A binder to this peptidyl-prolyl cis-trans isomerase from Methanolacinia faces a surface that mixes oily side chains with charged ones. It must cover the former without stranding the latter away from water or a partner. All structures and outcomes here are computed, and real binding may differ.

Target: MTIVEKGDTVKVRFSSRTSEGIPFESPEEGETETVTIGEGKINPEFEDALTGMSPGEKKTVELPCEKAYGKCRKTLVLRLKRKKLDLAEEPEPGKYLKISLDGKQAGFVKVLKVAGSYIVVDANHPMAGEDMVYELEIVDIISKGDSD

Starting nanobody: QVQLQESGGGLVQAGGSLRLSCAASGGSFSNYDLAWFRQAPGKAREFAAGINWNGSLTDYEDSVKGRFTISRDNAKNTMYLQMNSLKPEDTAVYYCAARWAGSLLTLRKESKYDYWGKGTQVTVSS

In silico complex, binder last:
């Protein structure tokens, strides 16, 4: 049985979700990623997980938020008065928008809540604070590494 | 929305070097995966180099590996592409691209990048 070894180029089906099951990255039907193992081209956690797998094998990798995108910081969840903002577009919960506060660029944030006179926004990295679950499948070993 | 502006392109002789810069406005690069794509005359746009949001992952198209170096300076909100040992086949319009960080597997998929610069011309004469 051929297994994935360092230096191999493989087709991987890769998906991710939060530990609560909310999908983040999902491949379309038949979509794969072609990657070469062992050159720092992908996250080391996934290189270790993929090494030794066989075509058709599936593996679940769980990363705590500290090893994924970091912890969520409460100081980056802001309650902002709408009259003090220079909004480029109408805010909607769950959407990202650009904001400015008192003439200073506050950046690109996710709207959490819209209430008449204020909005609650999240300026954290989109996946901050999320423990992540990754589903990996080796679809094919395209080529073996050129060690000789 | 992050707005991207490339600079540093121009005409250079084969074997020469150029350093491209991509500056962001309207937001911080610190939450974004970044890449350089290039489009040669008469060809489709293709991945050249990429760097993830915290710099722990870099990737290069095989034809530029060892010659190009991507880097980022989040404090200056700028990404760079150092291009050494340039060849005529490196002639292309180079585009800066950004996406919210959200995939750990690959930086190469053009369709995943939501924000693009207007491009800067690099011409390498023989």
């Amino acid at each position: 049985m051929t297994i994935v070894e360092k230096g191999d180029t493989v087709k991987v089906r890769f998906s991710s979700r939060t530990s609560e099951g909310i999908p983040f990255e999902s491949p379309e039907e038949g979509e794969t990623e072609t990657v070469t193992i062992g050159e720092g081209k992908i996250n080391p956690e996934f290189e270790d997980a993929l090494t030794g797998m066989s075509p058709g094998e599936k593996k679940t990798v769980e990363l705590p938020c500290e090893k994924a995108y970091g912890k969520c910081r409460k100081t980056l969840v802001l309650r902002l008065k709408r009259k003090k903002l220079d909004l480029a577009e109408e805010p909607e919960p769950g959407k990202y928008l650009k904001i400015s506060l008192d003439g200073k660029q506050a950046g690109f944030v996710k709207v959490l809540k819209v209430a008449g006179s204020y909005i609650v926004v999240d300026a954290n990295h989109p996946m901050a604070g999320e423990d992540m679950v990754y589903e990996l499948e080796i679809v094919d070993i395209i080529s073996k590494g050129d060690s000789d | 929305q992050v707005q991207l502006q490339e600079s540093g392109g121009g005409l250079v002789q084969a074997g020469g070097s150029l350093r491209l810069s991509c500056a962001a406005s309207g937001g911080s690069f610190s939450n974004y995966d970044l890449a350089w794509f290039r489009q040669a005359p008469g060809k489709a746009r293709e991945f050249a180099a990429g760097i993830n949001w915290n710099g722990s992952l870099t990737d290069y198209e095989d034809s530029v590996k060892g010659r190009f170096t991507i880097s980022r300076d989040n404090a200056k909100n700028t990404m760079y592409l150092q291009m050494n040992s340039l060849k005529p086949e490196d002639t292309a319009v180079y585009y800066c691209a950004a996406r919210w960080a959200g995939s750990l597997l690959t930086l190469r998929k053009e369709s995943k990048y939501d924000y693009w610069g207007k491009g800067t011309q690099v011409t390498v004469s023989s």

Numbering runs sequentially along each chain, not by an antibody scheme. Each trial mutates the incumbent, the best binder so far.

Q: Will Arg99 to Tyr and Gly102 to Asn, both in CDR3, let the binder engage the target more strongly?

A: No, less strongly, the prediction says. Neither this variant nor the starting design settles into a reliable pose, so contacts cannot explain why.

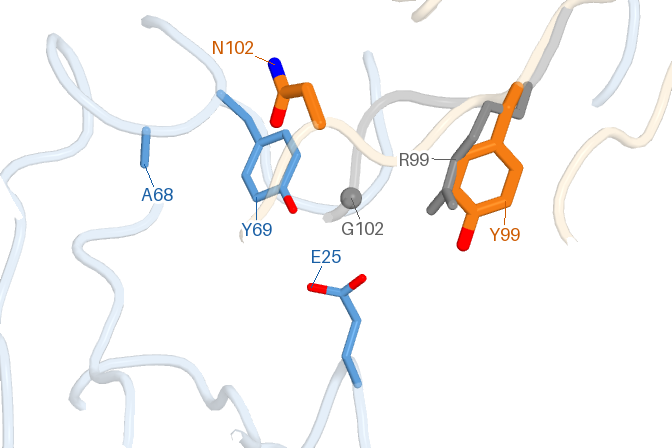
Arg99 to Tyr and Gly102 to Asn near target Glu25, Ala68 and Tyr69, with the old binder overlaid on the new pose (old side chains gray, new orange, target blue). Here and below, any dashes link polar atoms that lie close in one sampled model; only those that persist from model to model count as bonds in the text.

Q: Would Asn31 to Val in CDR1, with Arg99 to Asp and Leu104 to Phe in CDR3, disrupt binding?

A: Yes, predicted binding suffers. The pose remains uncertain, and no single mutation can be blamed.

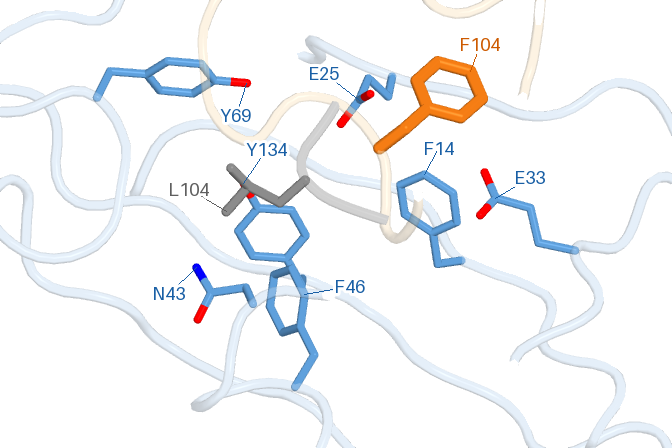
Leu104 to Phe near target Phe14, Phe46 and Tyr134.

Q: Would the Trp53 to Phe variant, altered in CDR2, bind less well than the incumbent?

A: No, it is predicted to bind better, and becomes the incumbent. A credible pose emerges, with Phe53 against target Tyr69. The smaller ring may fit more easily there.

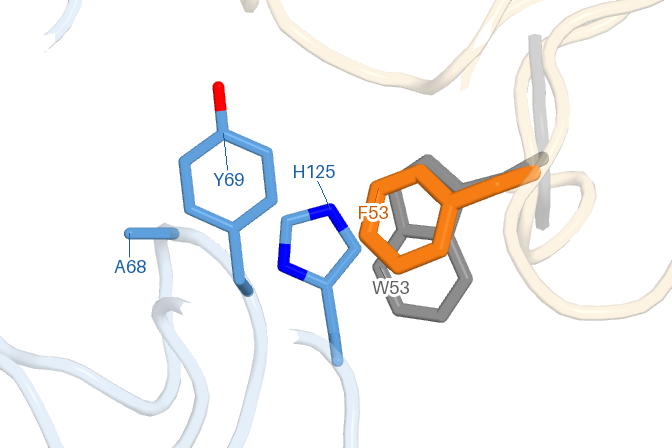
Trp53 to Phe near target Ala68, Tyr69 and His125.

Q: Does the binder do better with Trp100 to Leu and Leu104 to Phe in CDR3?

A: Yes, modelled binding improves, and both are kept. Position 100 trades target Phe108 for His125 while retaining Pro126. Position 104 gives up a backbone hydrogen bond to target Asn43 and contacts with Phe46, Ala68, Tyr69 and Tyr134, and meets Phe14. The loop seems to reseat, though neither mutation can claim the credit alone.

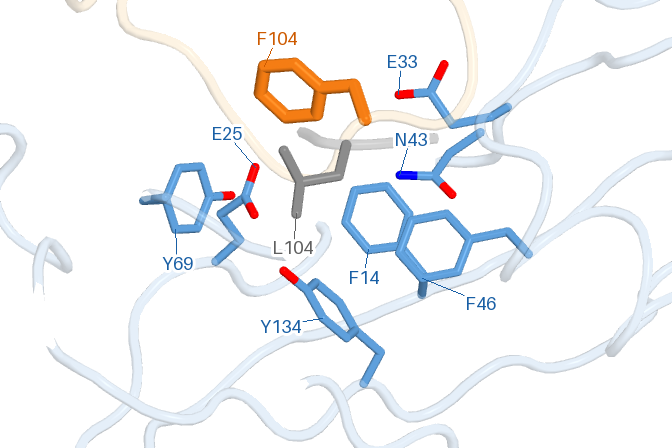
Leu104 to Phe amid target Phe14, Asn43, Phe46 and Tyr69.

Q: Is combining Phe53 to Leu with CDR3's Leu105 to Phe and Arg108 to Ile harmful or helpful?

A: Harmful, by prediction. Position 53 loses its light touch on target Ala68 and Tyr69, and position 105 shifts from target Val12 and Phe46 to Phe14 and Glu33. Removing Arg108 ends a like-charge encounter with target Lys41, which forms a salt bridge with binder Asp59, but that apparently cannot compensate.

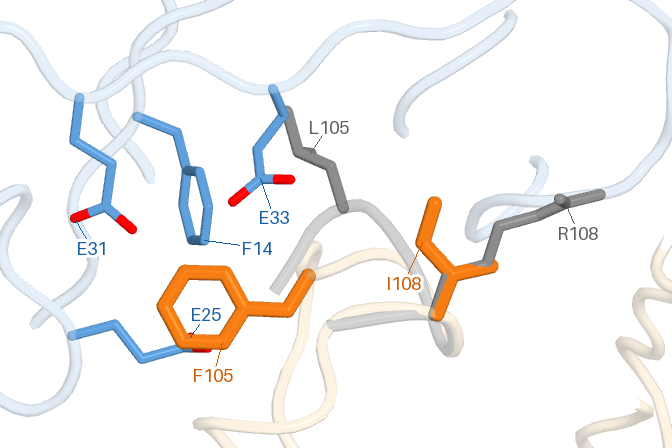
Leu105 to Phe and Arg108 to Ile, with target Phe14, Glu31 and Glu33 drawn and the old binder overlaid on the new pose.

Q: Does Asn31 to His reduce binding?

A: Yes, in the model. Histidine keeps asparagine's contact with target His125 and hydrogen bond to the Ala123 backbone, adds one to the His125 backbone, and reaches Leu76 and Asn124. These extra contacts leave the decline unexplained.

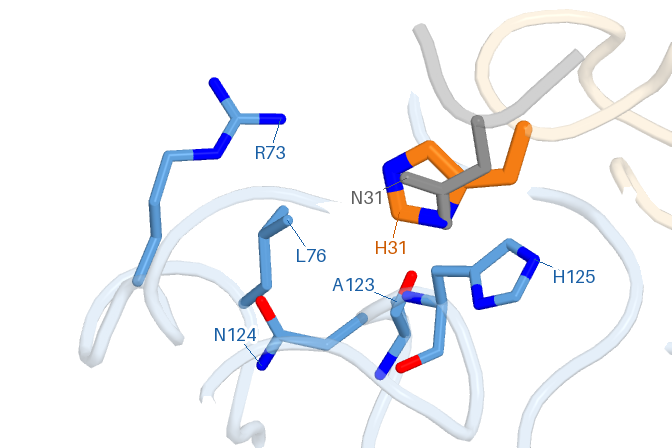
Asn31 to His near target Leu76, Ala123, Asn124 and His125.

Q: Will Gly26 to Ser in CDR1 strengthen engagement?

A: No, predicted strength is about the same, so glycine stays. Either residue only grazes the target around Gln105, suggesting a peripheral position, and a new bond from binder Asn31 to the target's His125 backbone brings no evident gain.

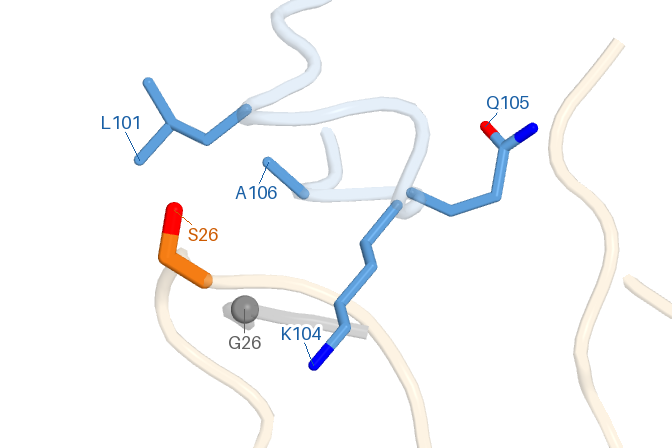
Gly26 to Ser near target Lys104, Gln105 and Ala106.

Q: Would Arg108 to Trp disrupt binding?

A: No, computed binding looks undisturbed, and the incumbent stands. Tryptophan finds no lasting partner. Target Lys41 loses Arg108 as a neighbor and pairs with binder Asp59, but binder Lys65 now lies close, perhaps replacing one repulsion with another.

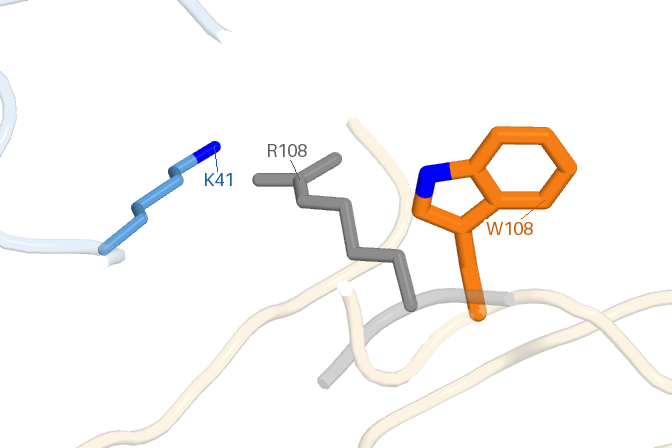
Arg108 to Trp near target Lys41.

Q: Would the Gly102 to Ser variant bind less well?

A: No, it is expected to bind better, and takes over. Glycine's backbone bond to target Tyr69 gives way to a hydrogen bond with Glu25, whose carboxylate suits a hydroxyl. Binder Ser30, Asn31 and Ser103 also gain bonds, to target Arg73 and the backbones of His125 and Ala68 respectively, so the benefit may be spread out.

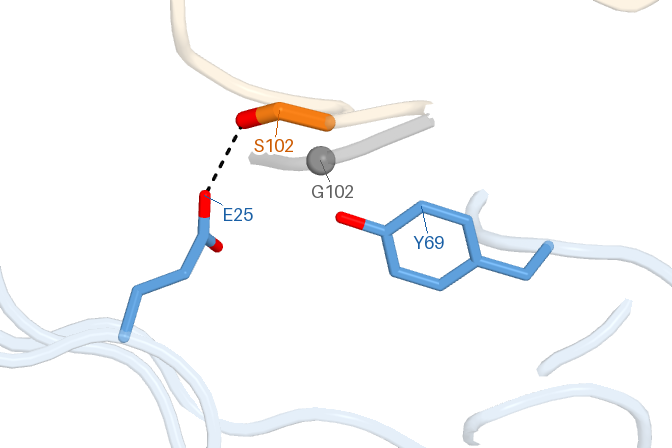
Gly102 to Ser beside target Glu25 and Tyr69.

Q: Is binding better with Leu57 to Ile in CDR2?

A: No, it is modelled as about the same, and leucine remains. Both isomers rest against target Lys41 and Ile42, so branching seems to matter little.

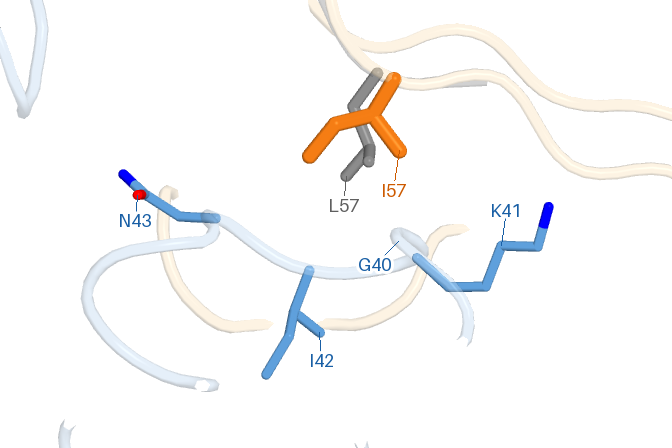
Leu57 to Ile beside target Lys41 and Ile42.

Q: Are Ser28 to Thr in CDR1, Leu57 to Ile and Lys109 to Arg in CDR3 together harmful or helpful?

A: Helpful, the model suggests, and all carry forward. Thr28 reaches target Leu76, where serine had no stable contact. Arg109 preserves lysine's salt bridges to target Glu31 and Glu33, while binder Thr106 gains hydrogen bonds to Glu33 and binder Ser103 switches its bond from target Ala68 to Asn43. Ile57 was neutral alone, which points toward the other mutations without separating them.

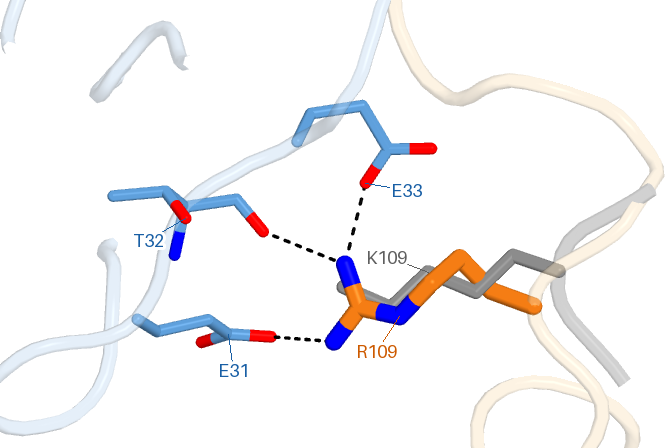
Lys109 to Arg facing target Glu31, Thr32 and Glu33.

Q: Does Leu105 to Tyr reduce binding?

A: Yes, predicted binding falls. Tyrosine keeps leucine's contact with target Phe14, touches Glu33 and hydrogen-bonds to Glu31. However, binder Leu100 loses target Phe24 and binder Ser103 changes partners, so the larger ring may displace the loop.

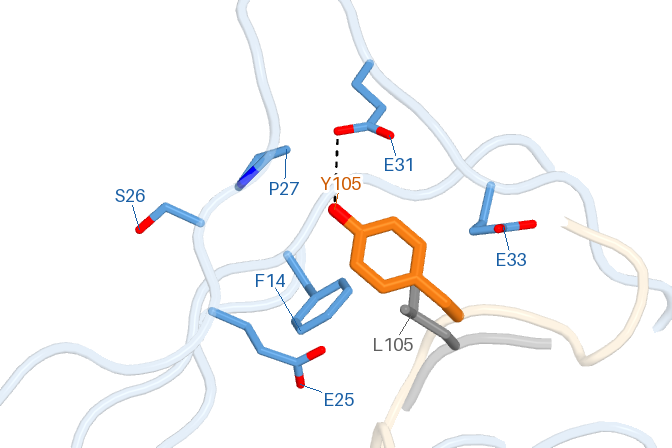
Leu105 to Tyr near target Phe14, Glu31 and Glu33.

Q: Will Ser103 to Leu, Leu105 to Tyr and Ser111 to Asn, all in CDR3, strengthen engagement?

A: No, computed strength is about the same, and none is adopted. Leu103 gives up serine's bond to target Asn43 but nestles among Phe46, Ala68, Tyr69 and Tyr134. Tyr105 again bonds to target Glu31, while position 111 stays out of contact. Leu103 plausibly offsets the tyrosine's cost.

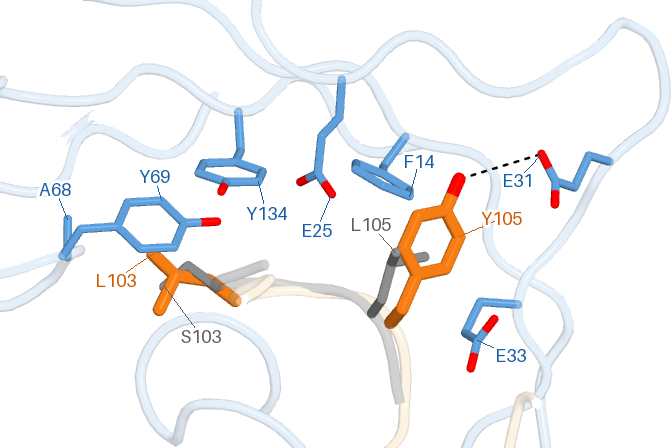
Ser103 to Leu and Leu105 to Tyr near target Phe14, Glu31, Tyr69 and Tyr134.

Q: Would Leu105 to Thr disrupt binding?

A: Yes, it is predicted to weaken. Threonine touches target Glu33 but abandons Phe14. Taken with tyrosine's result, this suggests that the position prefers a medium-sized, nonpolar side chain.

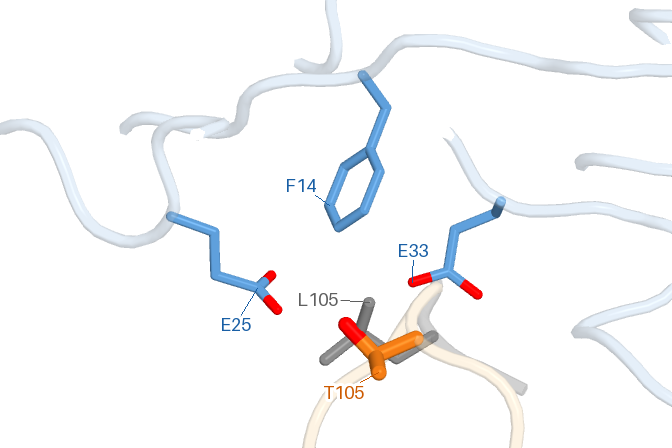
Leu105 to Thr near target Phe14, Glu25 and Glu33.

Q: Would a variant with Leu34 to Met in CDR1, Ser103 to Leu and Arg108 to Ser bind less well?

A: No, it is predicted to bind better, and becomes the incumbent. Leu103 again joins target Phe46, Ala68, Tyr69 and Tyr134, keeping the backbone bond to Tyr69, and binder Phe104 gains target Leu50. Positions 34 and 108 make no stable contact before or after, so filling this hydrophobic pocket is the likeliest cause, though it is never tested alone.

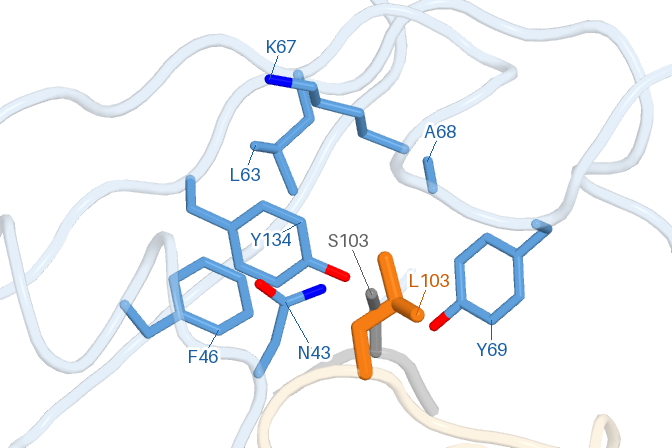
Ser103 to Leu among target Phe46, Ala68, Tyr69 and Tyr134.

Q: Is binding better with Thr106 to Ile in CDR3?

A: No, about the same by prediction, so threonine stays. Isoleucine loses the hydrogen bonds to target Glu33 and merely brushes Thr34, Val35, Lys41 and Ile42. Those bonds appear dispensable.

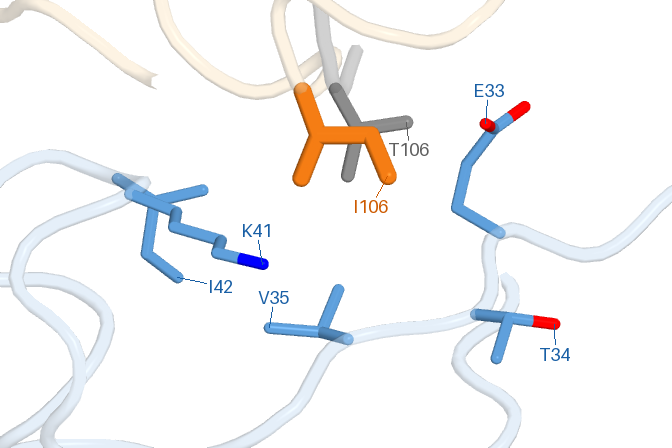
Thr106 to Ile near target Glu33, Val35 and Ile42.

The best design overall is the incumbent made by the Met34, Leu103 and Ser108 mutations. It is predicted to bind far better than the start, with a confidently modelled interface.

Final nanobody: QVQLQESGGGLVQAGGSLRLSCAASGGTFSNYDMAWFRQAPGKAREFAAGINFNGSITDYEDSVKGRFTISRDNAKNTMYLQMNSLKPEDTAVYYCAARLASLFLTLSRESKYDYWGKGTQVTVSS

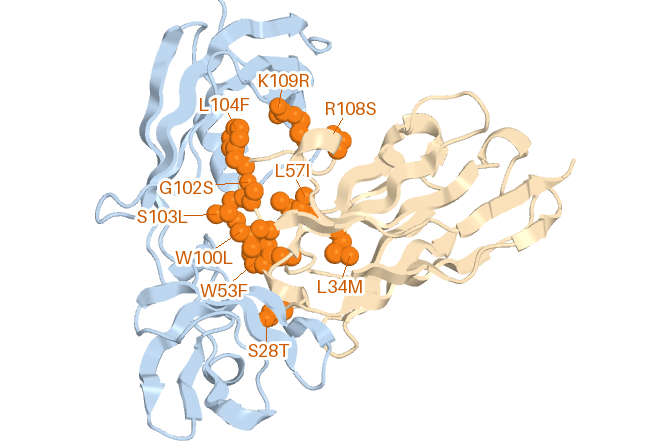
The final complex, target pale blue and binder pale orange, with side chains that differ from the start as orange spheres.

The predictions favor a hydrophobic CDR3 core. Binder Leu103 sits by target Phe46, Tyr69 and Tyr134; binder Phe104 among target Val12, Phe14, Phe46, Leu50, Tyr134 and Leu136; and binder Leu105 against target Phe14. Alongside, the binder's Leu100 covers target Phe24, His125 and Pro126, and its Phe53 meets target Tyr69.

Around that core, they favor matched polar groups on the binder: a small hydroxyl at 102 for target Glu25, positive charges at 109 and 112 for the target's Glu31 and Glu33 patch, Asp59 for target Lys41, and Thr28 and Asn31 for the target backbone around Ala123. Binder positions 26, 57, 106 and 108 tolerate the single swaps tried. The predictions argue against histidine at 31, tyrosine or threonine at 105, and assuming that an added hydrogen bond means a better design.